Q: The target is the DNA protection during starvation protein from Actinomycetes: MPNQFALDVTKIREEARRDITKGPVTPANTADLERLIDVLNQVVATEMVCYLRYTQNAIVAQGINRQQVADLFREHAGEELDHFQRVSDRINQLGGSPDMDPGTLVARSHTEYETPAETDLQEMIRENFVAERIVIETYTEIVRWIGESDPTTRRLIEDILKEEEDHADELNDLYQPAGAGGA

The starting design is a 73-residue minibinder: QNNFNFADLDEEMQEEWFEMLDAYLMALAKAEKKAGKKASKKEKEKAIKKLSEKFSKQYKKFKKRAKKKKKKR

Structure prediction before any mutation:
């Protein structure tokens, strides 16, 4: 049976005025903010690694006259950049600073950086699919770890996770060389 | 003050940051090829650390210029 819901609005009003310097972070946020911001800066790095991989792979695909694949990679790259911006904005809103230092990017990323010298289109698509699978697993764990502590941040990562699953589905469809079932 | 975000950069500064990022990844790729397949984990980490320090210094200078530009507005 659910407990009765009761708000102490007088206490909420008093705290809102007292702690105004904390900005949008109120006592209802129970996250370990230092640790949360650290995890979000790992996400920032992962999104930028994925952005650059897709961008580079789009150039290669276009250069070998595979425009449909190049267009897909560019679309994905644009979405990864959007994810980077949204996560960075959230870090700022939480009172942190996004870590935009290129020198620490690879060390913070969940995905490995892969050399852009790959010329096999199928291998290129496969490696991006692997990267998306790593992201899906990692972001699912992050969502579960946040739990109820920061609903806004949880929602943000869930939204990004949904888009990364869409990316994986599109890559999977593209990658069925023998799996097209003779069709 | 201390809040520094990509969205606060003007277009020229955003492009400069992307150029820095692209240069860093190209440098990592070149270092990986030079190290070869038999490089130990520690040897790879040492090479990456040197590159990281170089680009982090460049980023710190960029960040100072970006903050100075924001204050003039």
């Amino acid at each position: 049976m659910p407990n009765q819901f009761a708000l102490d609005v007088t206490k909420i009003r008093e705290e809102a005025r007292r702690d105004i310097t904390k900005g949008p972070v109120t006592p209802a946020n129970t996250a370990d903010l230092e640790r949360l911001i650290d995890v979000l800066n790992q996400v920032v790095a992962t999104e930028m690694v994925c952005y650059l991989r897709y961008t580079q792979n789009a150039i290669v695909a276009q250069g070998i006259n595979r425009q449909q694949v190049a267009d897909l990679f560019r679309e994905h790259a644009g979405e990864e950049l959007d994810h980077f911006q949204r996560v960075s904005d959230r870090i700022n809103q939480l009172g942190g600073s996004p870590d935009m230092d290129p020198g620490t990017l690879v060390a913070r990323s969940h995905t490995e950086y892969e050399t852009p010298a790959e010329t096999d289109l199928q291998e290129m698509i496969r490696e991006n699919f692997v990267a998306e699978r790593i992201v899906i697993e990692t972001y699912t764990e992050i969502v579960r770890w946040i739990g109820e502590s920061d609903p806004t941040t949880r929602r943000l990562i869930e939204d990004i996770l949904k888009e990364e699953e869409d990316h994986a589905d599109e890559l999977n469809d593209l990658y069925q060389p023998a799996g097209a079932g003779g069709a | 003050q201390n809040n520094f975000n990509f969205a606060d950069l003007d277009e020229e500064m955003q492009e400069e940051w992307f150029e820095m990022l692209d240069a860093y990844l190209m440098a990592l790729a070149k270092a990986e090829k030079k190290a070869g397949k038999k490089a130990s984990k520690k040897e790879k980490e040492k090479a990456i650390k040197k590159l990281s320090e170089k680009f982090s210094k460049q980023y710190k200078k960029f960040k100072k210029r970006a903050k100075k530009k924001k204050k003039k507005r």

Where do they meet?

A: The binder's opening loop and two helices cover a hydrophobic patch around the target's Met48, Leu52, Phe84, Met100 and Pro102, bordered by polar residues such as Asp89 and Asp101. All structures and outcomes here are computed predictions, untested by experiment.

Q: What happens with Phe18→Leu and Glu32→Arg in the binder?

A: This variant comes out ahead in the prediction and becomes the parent sequence. In the first helix, Phe18 rests against the target's Tyr51 and Leu81, which leucine only grazes. Glu32 brushes target Thr115, while arginine finds no lasting partner. These contacts do not explain the gain.

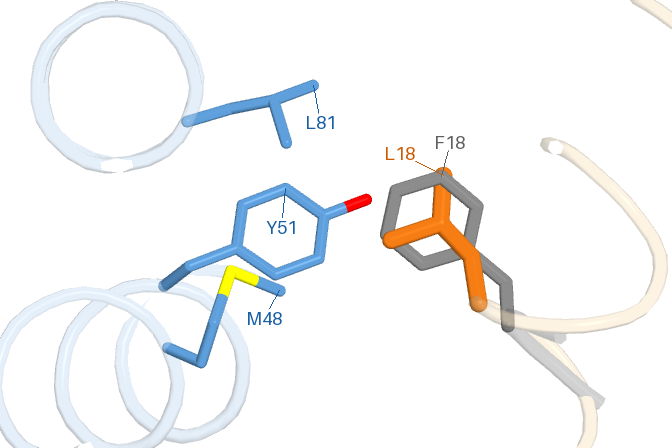
Phe18→Leu beside target Met48, Tyr51 and Leu81, with the old side chain gray, the new one orange and target residues blue. These views use one predicted model apiece and draw its polar contacts as dashes; the text follows the consensus of the predictions, so the two can differ.

Q: And Phe4→Leu, Leu21→Ala and Lys72→Ala?

A: Predicted binding is stronger, and all three mutations join the parent sequence. Leu4 loses a backbone hydrogen bond to target Ser97, Ala21 only skims target Leu52, Pro102 and Leu105, and position 72 stays off the interface. However, binder Asn3, Leu18 and Asp22 gain packing, so smaller side chains may let their neighbors settle closer.

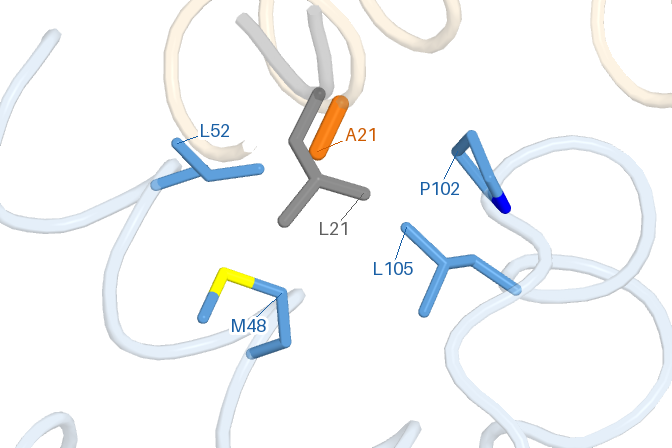
Leu21→Ala beside target Met48, Leu52, Pro102 and Leu105.

Q: What about Asp22→Glu, Leu28→Ile and Arg32→Trp?

A: The prediction is about level, so the parent sequence stays. Positions 22 and 28 still meet target Leu52 and Val106. Tryptophan gives up the hydrogen bond to target Tyr113's backbone and the salt bridge to Glu114 that Arg32 now makes, suggesting these are dispensable.

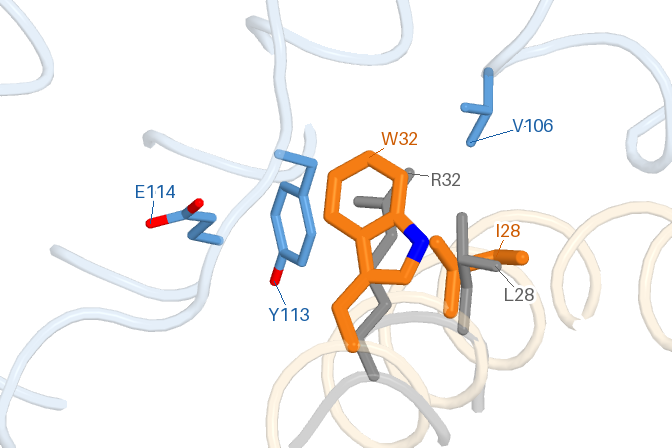
Arg32→Trp and Leu28→Ile beside target Val106, Tyr113 and Glu114.

Q: How do Leu9→Glu and Leu25→Phe fare?

A: They fall far behind in the prediction. Phe25 keeps leucine's target partners, Val49, Leu52 and Tyr113, and adds Arg53, while Glu9 loses a light touch on target Met100. The ring may be too bulky, or the loop's new charge unfavorable.

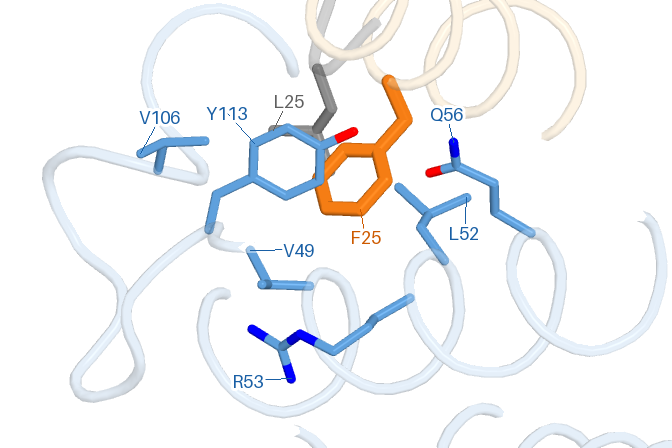
Leu25→Phe beside target Val49, Leu52, Arg53 and Tyr113.

Q: And Trp17→Phe with Ser52→Thr?

A: Predicted binding is weaker. Trp17 lies against target Met48, Phe84 and Met100 and hydrogen-bonds to Met100's backbone. Phenylalanine contacts Met100 and Pro102, but its ring has no donor. Thr52 also loses serine's bond to target Gly103's backbone, so either loss could matter.

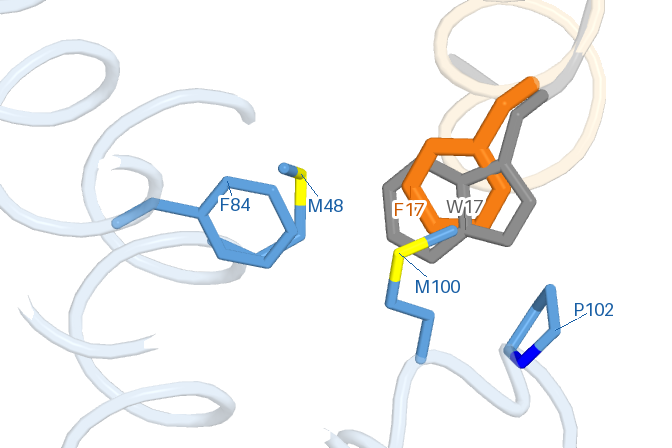
Trp17→Phe beside target Met48, Phe84, Met100 and Pro102.

Q: What do Leu25→Met, Ala29→Val and Ser56→His do?

A: They leave predicted binding about the same and are not kept. Flexible Met25 retains leucine's contacts and reaches target Leu105 and Val106, Val29 sits more firmly on target Tyr113, and His56 preserves the hydrogen bond to target Asp101. The extra packing brings no evident benefit.

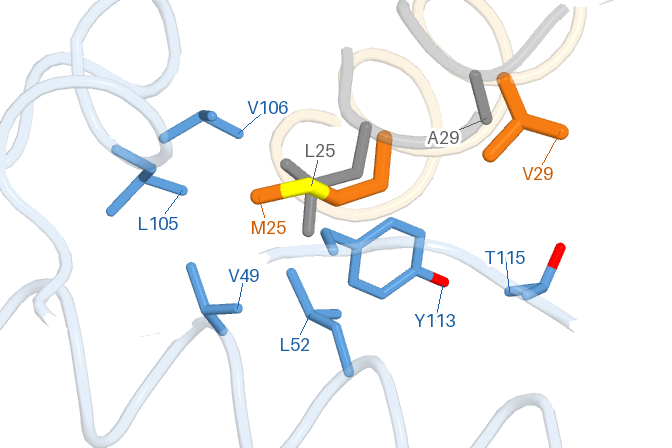
Leu25→Met and Ala29→Val beside target Val49, Leu52, Leu105, Val106 and Tyr113.

Q: What about Ala21→Arg and Arg32→Met?

A: This variant lands far behind in the prediction, with no reliable placement on the target. Ala21 faces hydrophobic target Leu52, Pro102 and Leu105, where a long, charged side chain probably fits poorly. Methionine cannot reproduce Arg32's polar contacts, though their loss is tolerated in the Trp32 variant.

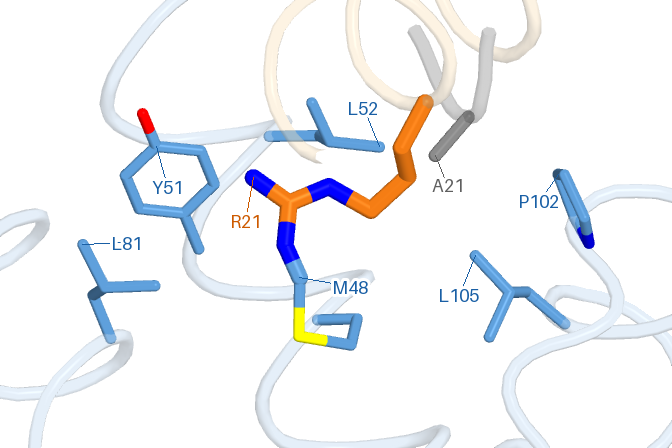
Ala21→Arg beside target Met48, Leu52, Pro102 and Leu105.

Q: And Asn5→Arg, Gln14→Leu, Leu28→Asn and Ser52→Asp?

A: Together they weaken predicted binding. Arg5 trades a hydrogen bond to target Asp89 for contact with Asn92, and Asp52 loses the bond to target Gly103. Asn28 sets a polar group against hydrophobic target Val106, while Leu14 merely brushes target Gln85. The cost may be shared.

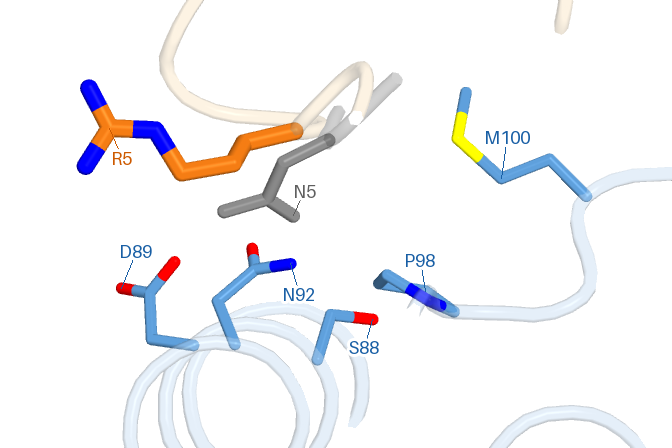
Asn5→Arg beside target Asp89, Asn92 and Pro98.

Q: How does Trp17→Tyr with Leu25→Met compare?

A: It roughly ties in the prediction, leaving the parent sequence unchanged. Tyr17 exchanges packing on target Met48 and Phe84 for Pro102 but keeps the bond to Met100's backbone, its hydroxyl presumably replacing tryptophan's NH. Met25 adds contact with target Val106.

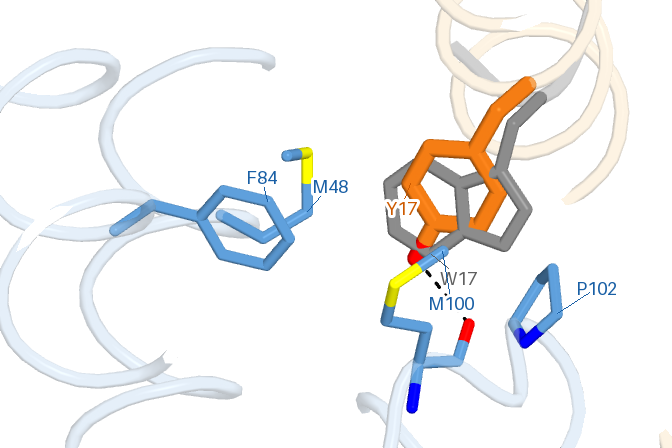
Trp17→Tyr beside target Met48, Phe84, Met100 and Pro102.

Q: What follows from Asn5→His, Leu18→Met, Asp22→Ala and Tyr59→Asp?

A: Predicted binding is much weaker, and the complex is too uncertain to show new contacts. In the parent sequence, Tyr59 on the second helix covers target Met100, Asp101 and Pro102. Swapping that ring for a negative charge near Asp101 is a plausible cause, but the other mutations also alter interface residues.

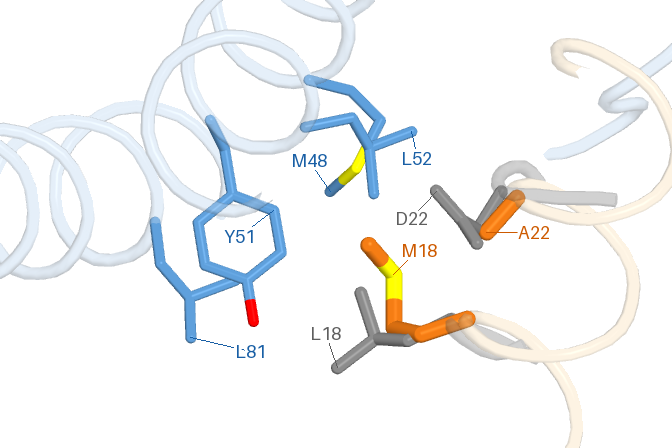
Leu18→Met and Asp22→Ala, laid onto the parent's pose, beside target Met48, Tyr51, Leu52 and Leu81.

Q: And Leu18→Ile, Tyr24→Lys, Leu28→Glu and Ser56→Val?

A: The prediction puts these far behind. Lys24 loses tyrosine's packing on target Pro102 and Val106 and its bond to Gly103's backbone. Glu28 leaves target Val106, Val56 cannot bond to target Asp101, and Ile18 loses target Met48. Charged residues probably suit this nonpolar stretch poorly.

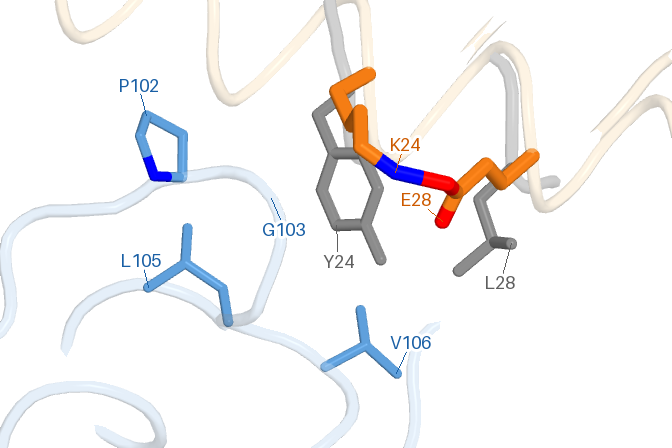
Tyr24→Lys and Leu28→Glu beside target Pro102, Gly103 and Val106.

Q: What about Ala7→Tyr and Trp17→Val?

A: The pair comes out behind in the prediction. Tyr7 gains packing on target Gln85 and Asp89, but small Val17 hardly reaches target Met100. Losing tryptophan's broad contact and hydrogen bond likely outweighs the additions.

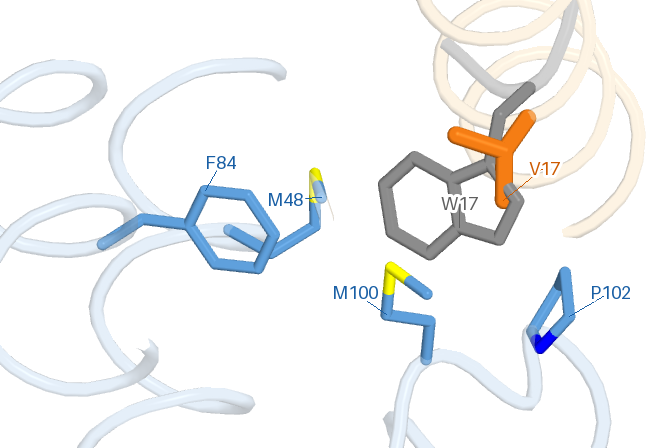
Trp17→Val beside target Met48, Phe84 and Met100.

Q: How do Asn3→His, Ala7→Asn, Trp17→Tyr and Leu25→Met fare?

A: Predicted binding hardly changes, so none is kept. Asn7 adds hydrogen bonds to target Gln85 and Asp89, while His3 keeps the bond to target Ser97 but drops that to Gly96. Tyr17 still bonds to target Met100, and Met25 extends to target Leu105 and Val106. Gains and losses may cancel.

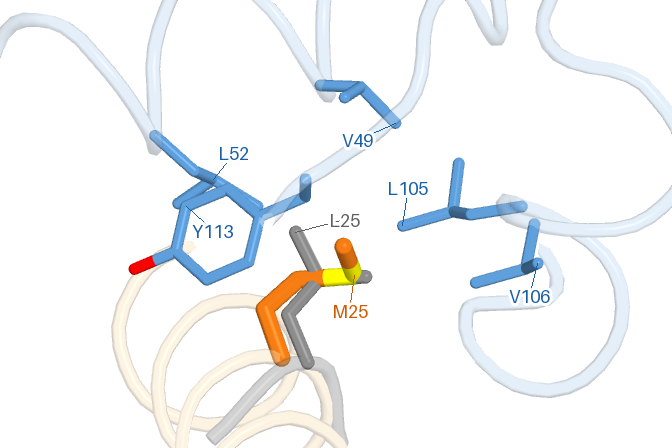
Leu25→Met beside target Val49, Leu52, Leu105, Val106 and Tyr113.

Q: And Asn5→Leu, Ala7→Ser, Trp17→Tyr and Ala29→Val?

A: This combination moves ahead in the prediction and becomes the parent sequence. Tyr17 keeps the bond to target Met100 while contacting both Met48 and Pro102, and Val29 settles against target Tyr113 and Glu114. Leu5 shifts from target Asp89 and Pro98 to Asn92, and Ser7 makes only light contact. Tyr17 and Val29 also appear in variants that tie, so the gain may depend on the loop mutations or the combination.

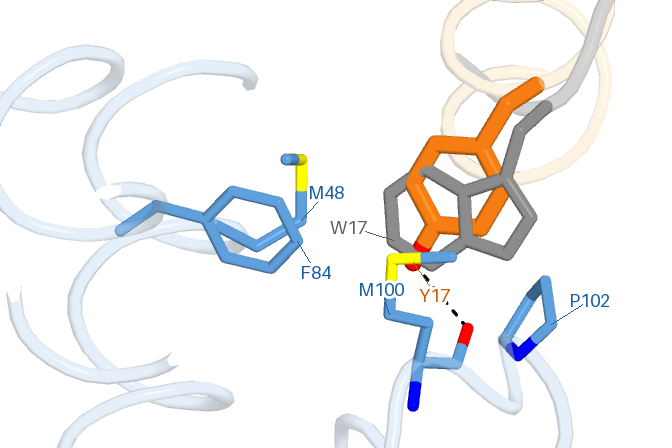
Trp17→Tyr beside target Met48, Phe84, Met100 and Pro102.

Q: What do Leu5→Lys, Phe6→Ser, Leu18→Val and Asp22→Glu do?

A: They make predicted binding weaker. Ser6 loses the ring's contacts with target Leu81 and Met100, and Val18 loses target Met48 and Leu81. Glu22 changes little. Lys5 reaches target Asp89 and Ser6's backbone bonds to target Ser88, but these apparently cannot replace the hydrophobic packing.

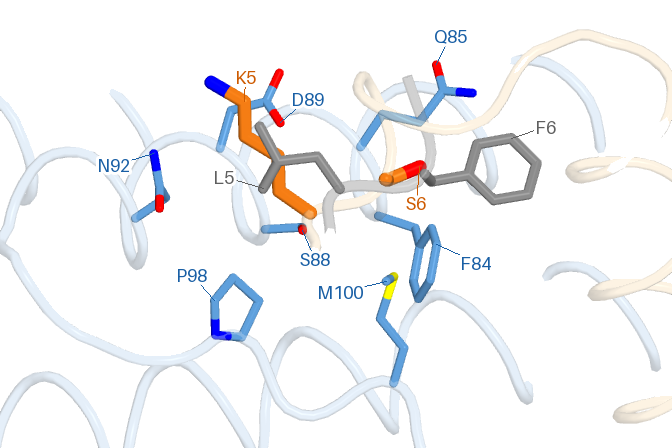
Phe6→Ser and Leu5→Lys beside target Phe84, Ser88, Asp89, Asn92 and Met100.

Q: What about Gln1→Phe, Asn3→Leu, Leu25→Asn and Tyr59→Asn?

A: Predicted binding drops sharply, and no dependable arrangement emerges. Gln1 only skims the target, but Asn3 hydrogen-bonds to target Asn92, Gly96 and Ser97, which leucine's side chain cannot do. Asparagines at 25 and 59 probably strip away nonpolar packing too.

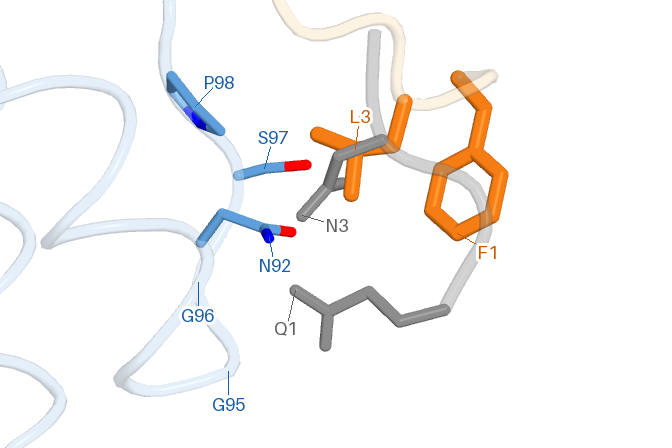
Asn3→Leu and Gln1→Phe beside target Asn92, Gly96, Ser97 and Pro98.

Q: And Phe6→Ser, Tyr17→Leu and Leu25→Tyr?

A: This variant trails far behind in the prediction. Ser6 abandons target Leu81, Phe84 and Met100 for Ser88 and Asp89, Leu17 loses the bond to target Met100, and binder Asn3 loses its hydrogen bonds. Tyr25 leaves target Val49 and reaches Arg53 and Gln56, again hinting that a ring fits poorly there.

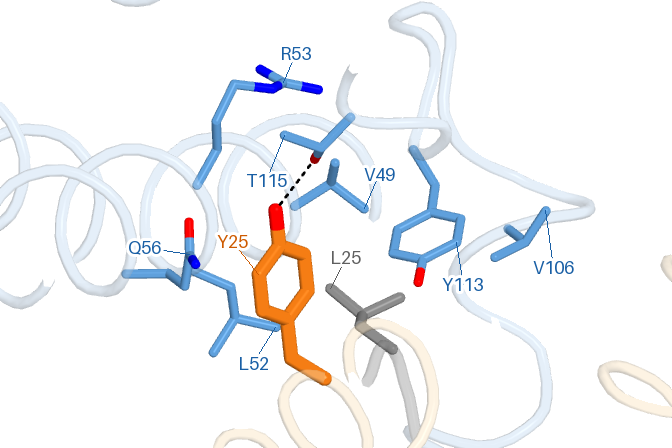
Leu25→Tyr beside target Val49, Leu52, Arg53, Gln56 and Tyr113.

Q: Which design leads overall?

A: The parent sequence carrying Phe4→Leu, Asn5→Leu, Ala7→Ser, Trp17→Tyr, Phe18→Leu, Leu21→Ala, Ala29→Val, Glu32→Arg and Lys72→Ala. Its predicted binding is much stronger than the starting design's, and its interface is modelled with confidence.

Its sequence is: QNNLLFSDLDEEMQEEYLEMADAYLMALVKARKKAGKKASKKEKEKAIKKLSEKFSKQYKKFKKRAKKKKKAR

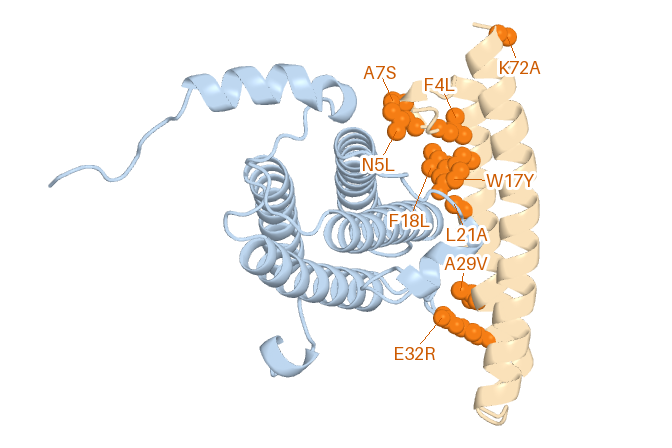
The final complex, with the target pale blue, the binder pale orange and side chains differing from the start as orange spheres.

Q: What does this target want from a binder?

A: The mutations come in groups, so each position's preference is an inference. The predictions favor hydrophobic cover over the target's Met100 and Pro102, with hydrogen bonds to the nearby backbone. That means tyrosine or tryptophan at binder position 17, aromatic Phe6, Tyr24 and Tyr59, and hydrogen-bonding side chains at 3, 52 and 56. Along the first helix, they favor leucine at 18, small alanine at 21, leucine or methionine at 25, and leucine or isoleucine at 28.

They disfavor charges at binder positions 21, 24, 28 and 59, rings or asparagine at 25, serine at 6, and side chains at 17 that cannot donate a hydrogen bond. Added contacts alone do not reliably strengthen predicted binding.